Antibody substitutions against a WXG100 family protein

The target is a WXG100 family type VII secretion target from Cyanophyceae, possibly a single domain (residues unprefixed): MSMNDTFREMRNFHAELGRFNDQLKASMGDLQSNHERVSPIWQDDMRKDYDSQWQEFDEMMKRYLRREGSDYVQFLDQKLQALSRYLGHR

The starting antibody Fv (heavy chain H:, light chain L:, each numbered sequentially): VH: EVKLEESGGGLVQPGGSMKLSCATSGFTFSNAWMDWVRQSPEKGLEWVAEINTKSYGGATYYAESVKGRFTISRDDSKRRVYLQMNTLRAEDTGIYYCTGSTNPDNYFDYWGQGTLVTVSA VL: DVVMTQTPLSLPVSLGNQASISCRSSQSLLYSGGNTYLHWYLQKPGQSPKLLIYKVSNRASGVPDRFSGSGSGTDFTLKISRVEAEDLGVYFCSQDGPESNTFGSGTKLEIK

The predicted pose of the binder on its target:
């Protein structure tokens, strides 16, 4: 695989990751809305277990969207820019 | 050399508005998430707001104490970050630092020298 | 929001002695994948804060090896093995959360 092929594959992955993160953001919004609709109706000990699991999942996904997803997109941007300069300066 | 320089602070009445600006240089601004952190004798350091890169949709985050009153924004062509502060309260008094990072391992890597905001009648 | 509690608020120490500063979070900072985004900053008099330790135990560039960080979960410690005059100032812990960041109230390191 040539370095030009590597550049194209990395650029394609970067674009797909961006789309994945956008879709994930929208889906998490819908899940949060649905969770809020369940929350005031259900009030027993099983609800407490549900809330705990929801909180862990929600925090994990929000951290990904805020930090890890952003970090990975930035990492790919930086490497693509460096590779583009290398290929274009030859 | 990385430089962050805040401006726009000063004295303002409760209920008033103020816009802070942060001029940056020495790093790739388009790759940075940028923050505002304030400091007061009563509360110490308090994170205020964050804006992610434009490539990541410019997602914003706010401390609960400022939601609905403050708006963070960025202008990548000028390498500047702004904080629009509305409905100011005495508790918003403090030194406001512009901060930023391009490093995934720590999020307040660069700090300016701060600009003083005083909210007093 | 995650509350960060620092102790002590003031730490008088003799030069050359060890100092130890505690930071406790109101909930676990252990993130999926094993990372903990707990950081330490030093603010020297008249200066803005400066990163000292990131992700619990990693020293920032230029930070002497007399500084060390440790801890996990909710309990974290910054140690200074032999305090020097340049180490005086206010130390803050912080955490990077899913939607917010919070700082501890600070620990002022001062000469006894």
């Amino acid at each position: 695989m040539s370095m030009n092929d590597t550049f194209r594959e990395m650029r394609n992955f970067h674009a797909e990751l961006g789309r994945f993160n956008d879709q994930l953001k929208a889906s998490m919004g819908d899940l949060q809305s649905n969770h809020e609709r369940v929350s005031p109706i259900w009030q027993d000990d099983m609800r407490k277990d549900y809330d705990s699991q929801w909180q862990e999942f929600d925090e994990m996904m929000k951290r990904y969207l805020r930090r890890e997803g952003s970090d990975y997109v930035q990492f790919l941007d930086q490497k693509l820019q460096a590779l583009s300069r290398y290929l274009g300066h030859r | 050399e990385v430089k962050l320089e805040e401006s726009g602070g000063g004295l303002v009445q409760p209920g008033g508005s103020m816009k802070l600006s942060c001029a940056t240089s020495g790093f790739t601004f388009s790759n940075a998430w940028m923050d505002w952190v304030r400091q007061s004798p009563e509360k110490g350091l308090e994170w205020v707001a964050e804006i992610n890169t434009k490539s990541y949709g410019g997602a914003t985050y706010y401390a609960e104490s400022v939601k609905g009153r403050f708006t963070i924004s960025r202008d990548d062509s000028k390498r500047r970050v702004y904080l629009q502060m509305n409905t100011l309260r005495a508790e918003d008094t403090g030194i406001y630092y512009c901060t930023g990072s391009t490093n995934p391992d720590n999020y307040f890597d660069y700090w300016g020298q701060g600009t003083l905001v005083t909210v007093s009648a | 929001d995650v509350v960060m509690t620092q102790t002590p608020l003031s730490l008088p120490v003799s030069l050359g002695n060890q100092a130890s500063i505690s930071c406790r979070s109101s909930q676990s900072l252990l993130y999926s994948g094993g990372n903990t985004y707990l950081h330490w900053y030093l603010q020297k008099p008249g200066q803005s804060p400066k990163l000292l330790i990131y992700k619990v135990s990693n020293r920032a560039s230029g930070v002497p090896d007399r500084f060390s960080g440790s801890g996990s979960g909710t309990d974290f410690t910054l140690k200074i093995s032999r305090v020097e005059a340049e180490d005086l100032g206010v130390y803050f812990c912080s955490q990077d959360g899913p939607e917010s960041n919070t700082f501890g109230s600070g620990t002022k390191l001062e000469i006894k």

All structures here are modeled, and every effect on binding is a prediction, not a measurement.

1. Does the L:Asp96Pro/L:Pro98Leu variant enhance binding to the target? No, predicted binding falls sharply. In the starting CDR-L3, L:Asp96 makes a backbone hydrogen bond to Arg63, and L:Pro98 rests against Glu59, Lys62 and Arg63. The candidate has no reliable placement on the target. Proline restricts the backbone, so adding one and removing another may reshape the loop.

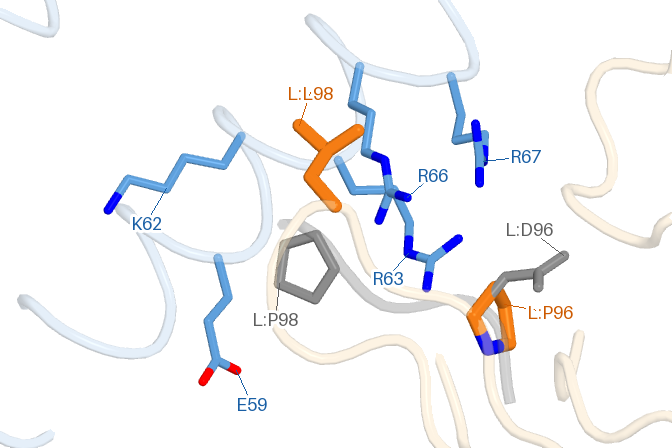
L:Asp96Pro/L:Pro98Leu overlaid on the parent's pose near Glu59, Lys62 and Arg63, with old side chains gray, new ones orange and target residues blue. Only one of the repeated predictions is pictured each time, with dashes for its possible hydrogen bonds; the text goes by what most predictions agree on, which may be fewer bonds.

2. Say we engineer H:Trp33Gln/L:Tyr31Met into the binder. Gain, loss, or no real change? A predicted gain. In CDR-H1, tryptophan packing on Asp71 gives way to a glutamine hydrogen bond with Arg67, while methionine in CDR-L1 preserves the packing on Arg63. H:Tyr56 loses touch with Asn21. A polar amide may suit this charged patch better than an indole, though either substitution could be responsible. This candidate becomes the parent sequence.

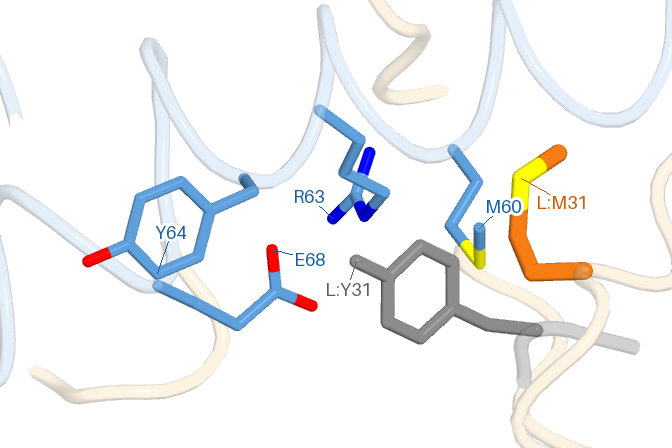
L:Tyr31Met beside Met60, Arg63, Tyr64 and Glu68.

3. If L:Pro98Met/L:Glu99Tyr is adopted, is it worth keeping? No, computed binding declines steeply. L:Pro98 packs on Glu59 and Lys62, and L:Glu99 forms a salt bridge with Lys62. No trustworthy complex emerges for the candidate. Tyrosine cannot supply the negative charge, and methionine may loosen the loop.

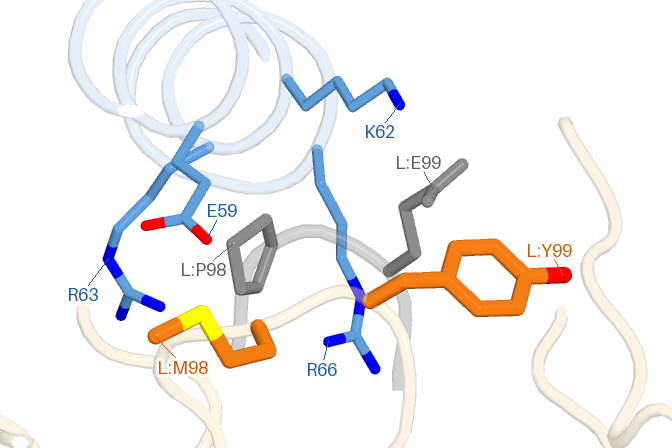
L:Pro98Met/L:Glu99Tyr overlaid on the parent's pose near Glu59, Lys62, Arg63 and Arg66.

4. In which direction does H:Asn106Gln/L:Ser100Val push binding? Far downward, by prediction. H:Asn106 in CDR-H3 lies against Arg67, and the backbone of L:Ser100 hydrogen-bonds to Arg66. The candidate's position is uncertain. Branched valine could distort the backbone that meets Arg66, but its effect is not isolated.

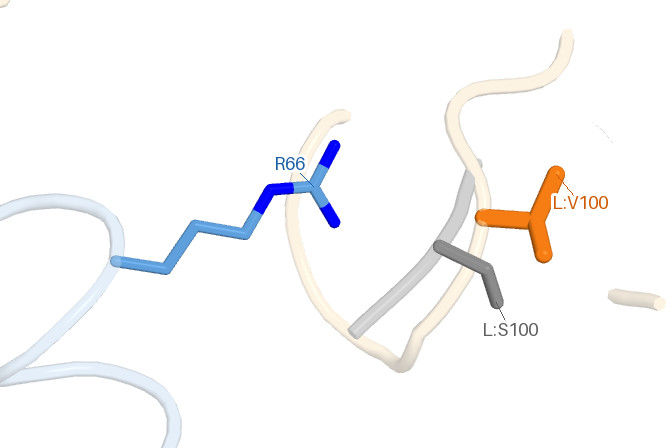
L:Ser100Val beside Arg66.

5. What's the binding verdict on H:Ala32Pro/H:Tyr56Phe/L:Gly97Pro? Unfavorable: much weaker predicted binding. H:Ala32 only grazes Gln74. H:Tyr56 in CDR-H2 covers Leu65, Gly69, Ser70 and Val73 and hydrogen-bonds to the Leu65 backbone, while L:Gly97 makes a backbone hydrogen bond to Arg66. The candidate cannot be placed with confidence. Phenylalanine lacks the hydroxyl, and proline cannot take many of glycine's conformations, so several causes are plausible.

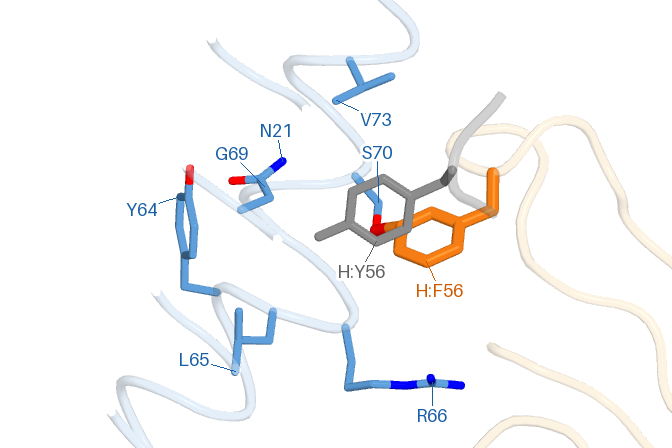
H:Tyr56Phe near Leu65, Gly69, Ser70 and Val73.

6. Does the H:Thr102Val/H:Phe108His variant enhance binding? Yes, it is predicted to. Neither CDR-H3 residue has a lasting target contact beforehand. H:Val102 now makes a backbone hydrogen bond to Gln78, H:His108 stays unengaged, and H:Gln33 loses its bond to Arg67. Because the new bond uses the backbone, the benefit may come from how the loop sits. Both substitutions enter the parent sequence.

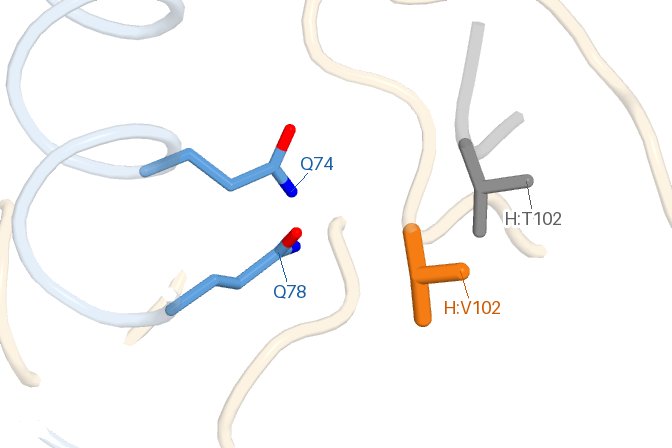
H:Thr102Val beside Gln74 and Gln78.

7. Say we introduce H:Gln33Asp/L:Asp96Gln. Gain, loss, or no real change? A large predicted loss. H:Gln33 by now only brushes Arg67 and Gln74, whereas L:Asp96 forms a salt bridge with Arg67. The candidate finds no convincing fit. Neutral glutamine cannot keep that bridge, and an acid at H:33 apparently does not compensate.

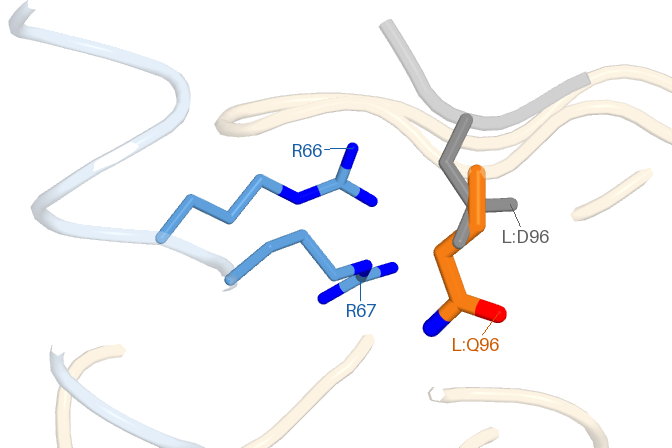
L:Asp96Gln overlaid on the parent's pose near Arg66 and Arg67.

8. Is H:Asn31Asp/H:Pro104Leu worth keeping for binding purposes? No, modeled binding drops heavily. H:Asn31 hydrogen-bonds to Gln81 and, through its backbone, to Gln74, while H:Pro104 sits against Asp71. The new complex is too uncertain to read. Aspartate loses the side-chain hydrogen-bond donor and adds charge near Asp77, which may be costly; leucine's share is unknown.

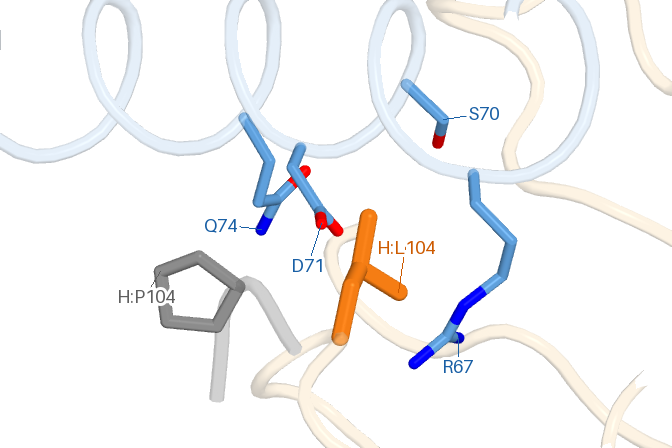
H:Pro104Leu near Arg67, Ser70, Asp71 and Gln74.

9. Which way does H:Tyr56Ser/L:Asp96Ser push binding? Steeply downward in the prediction. The antibody adopts a different pose, with H:Ser56 touching Lys25 instead of the tyrosine's patch from Leu65 to Val73. L:Ser96 hydrogen-bonds to Arg67 but cannot form a salt bridge. Every replacement of L:Asp96 so far accompanies a large decline, suggesting that its charge matters, although none is tested alone.

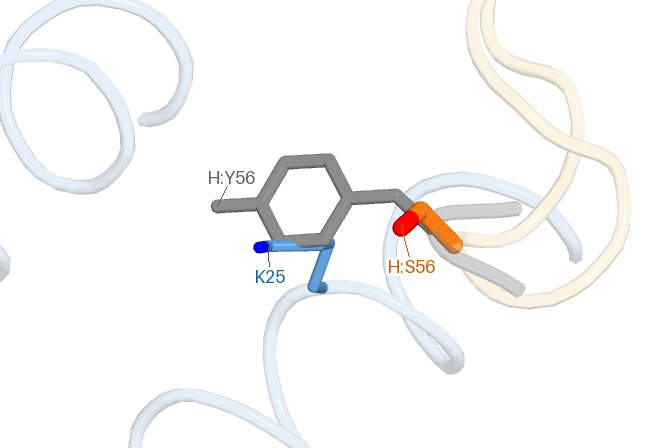
H:Tyr56Ser beside Lys25, with the parent overlaid on the candidate's pose.

10. What's the verdict on H:Ser55Tyr/L:Gly97Asp? Unfavorable: far weaker computed binding. H:Ser55 hydrogen-bonds to His14 and Asp77, and the L:Gly97 backbone to Arg66. No dependable pose results. Both sites may lack room for larger residues, even an acid that would seem to complement arginine.

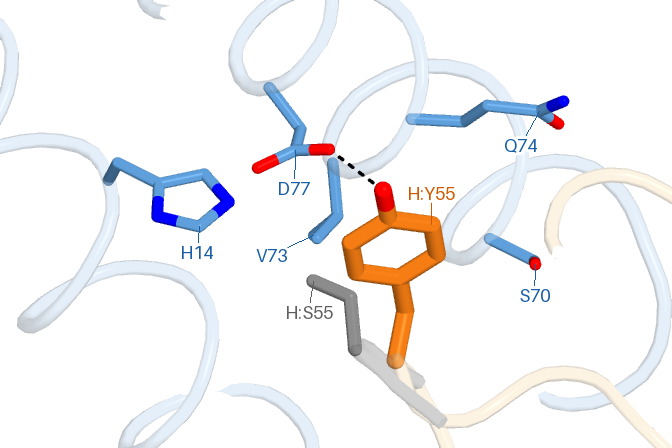
H:Ser55Tyr near His14, Ser70, Val73, Gln74 and Asp77.

11. Does H:Asn31Gln/L:Glu99Asp enhance binding? No, it greatly reduces predicted binding. H:Gln31 packs on Gln74 and Gln78 and hydrogen-bonds to Gln78, giving up asparagine's bonds to Gln74 and Gln81. L:Asp99 keeps the Lys62 salt bridge but not the packing. Each side chain changes by just one methylene, so reach may matter, though the contacts hardly explain so large a drop.

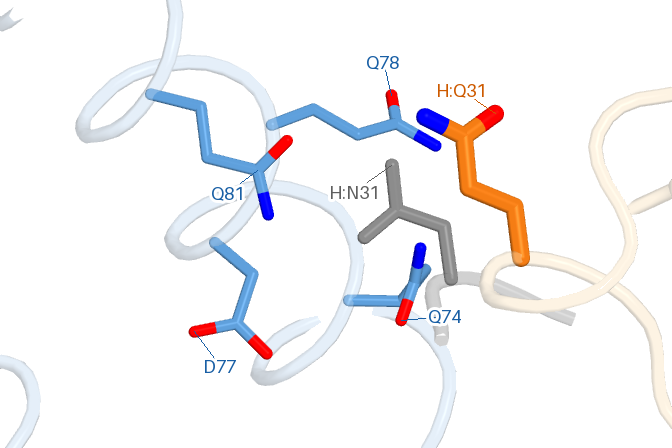
H:Asn31Gln near Gln74, Asp77, Gln78 and Gln81.

12. Say we build in H:Gln33Thr/L:Gln27Arg/L:Pro98Tyr. Gain, loss, or no real change? A predicted loss. H:Thr33 remains marginal, skimming Ser70, while L:Arg27 turns a faint contact with Glu59 into a salt bridge. L:Tyr98 still packs on Glu59 and Arg63 but leaves Lys62, and it gains a backbone bond to Arg66 as L:Gly97 switches from Arg66 to Arg63. L:Glu99 loses its Lys62 bridge. This rearrangement of CDR-L3 seems to outweigh the added contacts, including backbone bonds from L:Gly33 to Glu68 and L:Asp96 to Arg67.

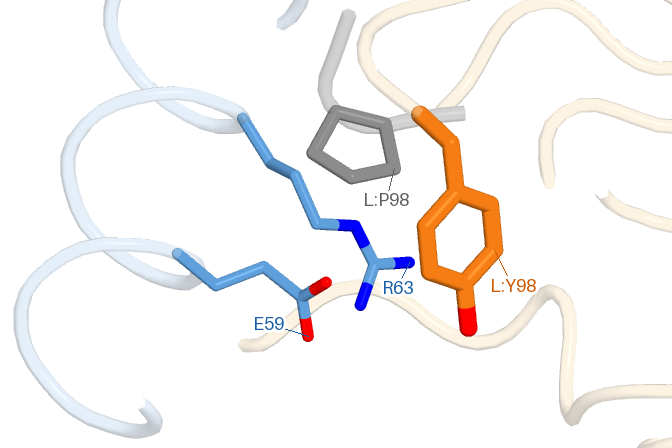
L:Pro98Tyr beside Glu59 and Arg63, with the parent overlaid on the candidate's pose.

13. If H:Pro104Lys/H:Asn106Gln/L:Met31His is adopted, is it worth keeping? Not especially; predicted binding barely changes. H:Lys104 packs on Phe75 instead of Asp71, H:106 has no persistent contact before or after, and L:His31 preserves the Arg63 packing. L:Tyr37 gains a hydrogen bond to Glu68. These positions appear to allow some variety, which points toward L:Ser100Val as the trouble in candidate 4, albeit in a different background. The parent sequence stays.

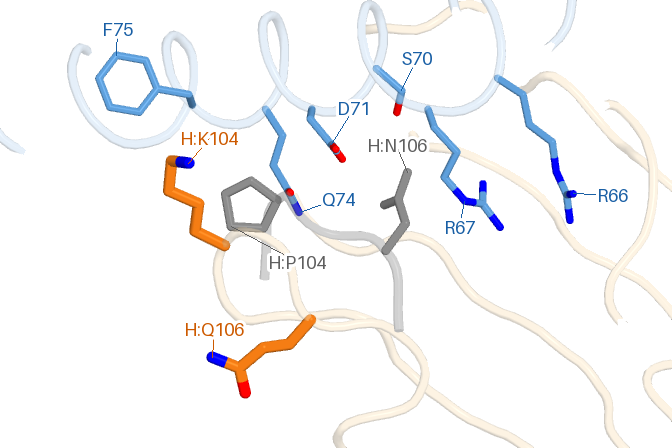
H:Pro104Lys/H:Asn106Gln near Arg67, Asp71, Gln74 and Phe75.

14. In which direction does H:Glu50Phe/L:Gly97Asn push binding? Strongly downward, as modeled. H:Glu50 forms salt bridges with Arg66 and Arg67, and the L:Gly97 backbone also holds Arg66. The candidate has no well-defined placement. Phenylalanine removes the countercharge to these arginines, while asparagine may crowd a site suited to glycine.

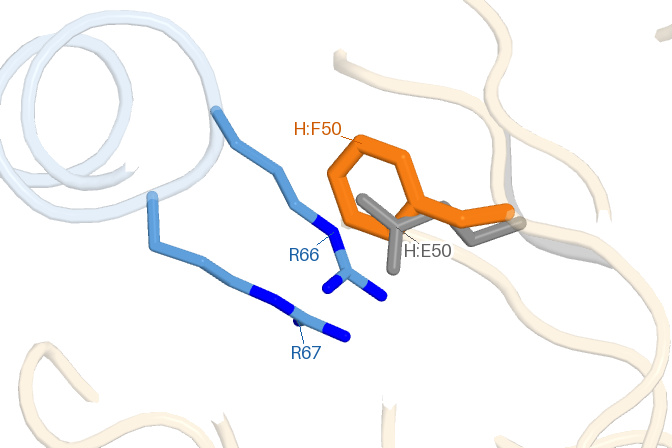
H:Glu50Phe beside Arg66 and Arg67.

15. What's the binding verdict on H:Tyr56Asn/H:Asp105Asn/L:Asn101Thr? Favorable: stronger predicted binding. H:Asn56 gives up Leu65 and Gly69 but keeps the packing on Ser70 and Val73 and the bond to the Ser70 backbone, so a ring is not required here. H:Asn105 removes a negative charge close to Asp71. L:Thr101 retains the hydrogen bond to Arg66 but drops the one to Arg67. Elsewhere, H:Pro104 gains packing on Phe75 and H:Asn52 loses its Ser70 bond. Relief of charge repulsion is a plausible but unisolated cause. This candidate becomes the parent sequence.

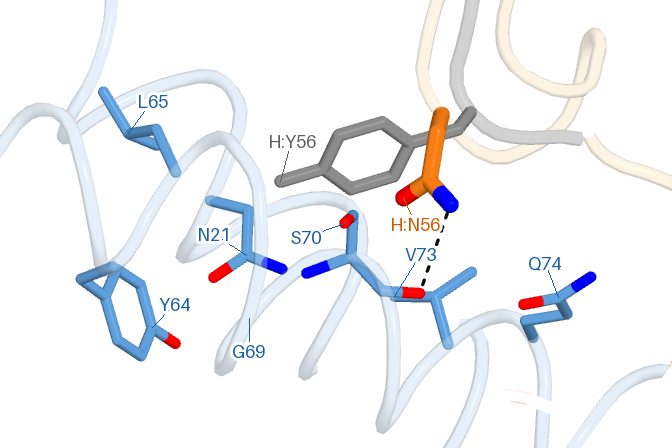
H:Tyr56Asn near Leu65, Gly69, Ser70 and Val73.

16. Does the H:Val102Ala/L:Ser32Trp/L:Ser100Asn variant enhance binding? No, expected binding is much weaker. In the parent, H:Val102 lightly touches Gln74 and Gln78, L:Ser32 skims Met60, and the L:Ser100 backbone bonds to Arg66. Modeling yields no credible arrangement for the candidate. Tryptophan may be too bulky, or the loss of serine at L:100 may disturb the loop, as suspected in candidate 4.

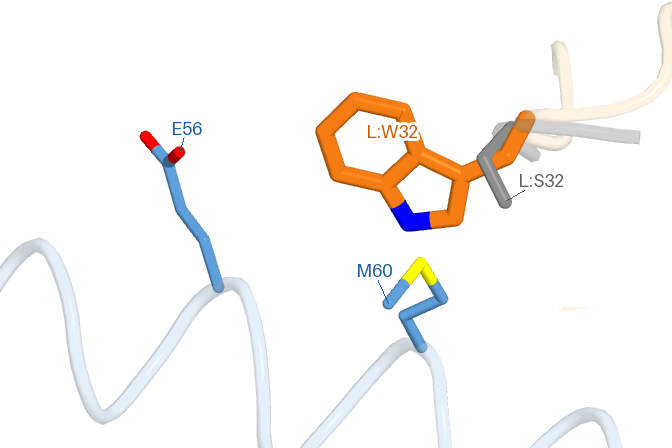
L:Ser32Trp overlaid on the parent's pose near Glu56 and Met60.

The best design is candidate 15, which carries H:Trp33Gln/H:Tyr56Asn/H:Thr102Val/H:Asp105Asn/H:Phe108His/L:Tyr31Met/L:Asn101Thr. Its interface is confidently modeled, and it is predicted to bind far better than the starting antibody: VH: EVKLEESGGGLVQPGGSMKLSCATSGFTFSNAQMDWVRQSPEKGLEWVAEINTKSNGGATYYAESVKGRFTISRDDSKRRVYLQMNTLRAEDTGIYYCTGSVNPNNYHDYWGQGTLVTVSA VL: DVVMTQTPLSLPVSLGNQASISCRSSQSLLMSGGNTYLHWYLQKPGQSPKLLIYKVSNRASGVPDRFSGSGSGTDFTLKISRVEAEDLGVYFCSQDGPESTTFGSGTKLEIK

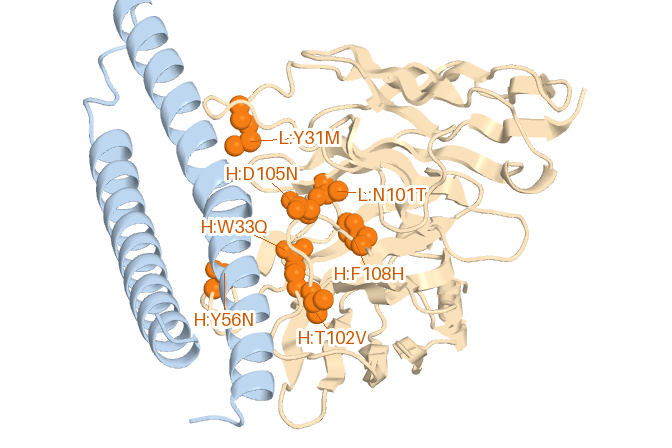
The final complex, with the target pale blue, the binder pale orange and side chains that differ from the start as orange spheres.

The predictions favor a binder that meets the basic residues of this helical surface with well-placed acids: H:Glu50 for Arg66 and Arg67, L:Asp96 for Arg67 and L:Glu99 for Lys62. Arg66 is also held by packing from H:Tyr61, a hydrogen bond from L:Thr101 and the backbones of L:Gly97 and L:Ser100. Small residues at those last two positions, with proline at L:98, appear to preserve the loop's fit.

Farther along the target, neutral polar side chains are favored: H:Asn56 at Ser70 and Val73, H:Ser55 at Asp77, and H:Asn31 at Gln74 and Gln81. L:31 can pack on Arg63 with tyrosine, methionine or histidine, and H:104 can reach Phe75 with proline or lysine. The predictions argue against removing the paired acids, reshaping CDR-L3 from L:96 to L:100, or placing negative charge beside Asp71. Since every candidate combines substitutions, each single-position preference remains an inference.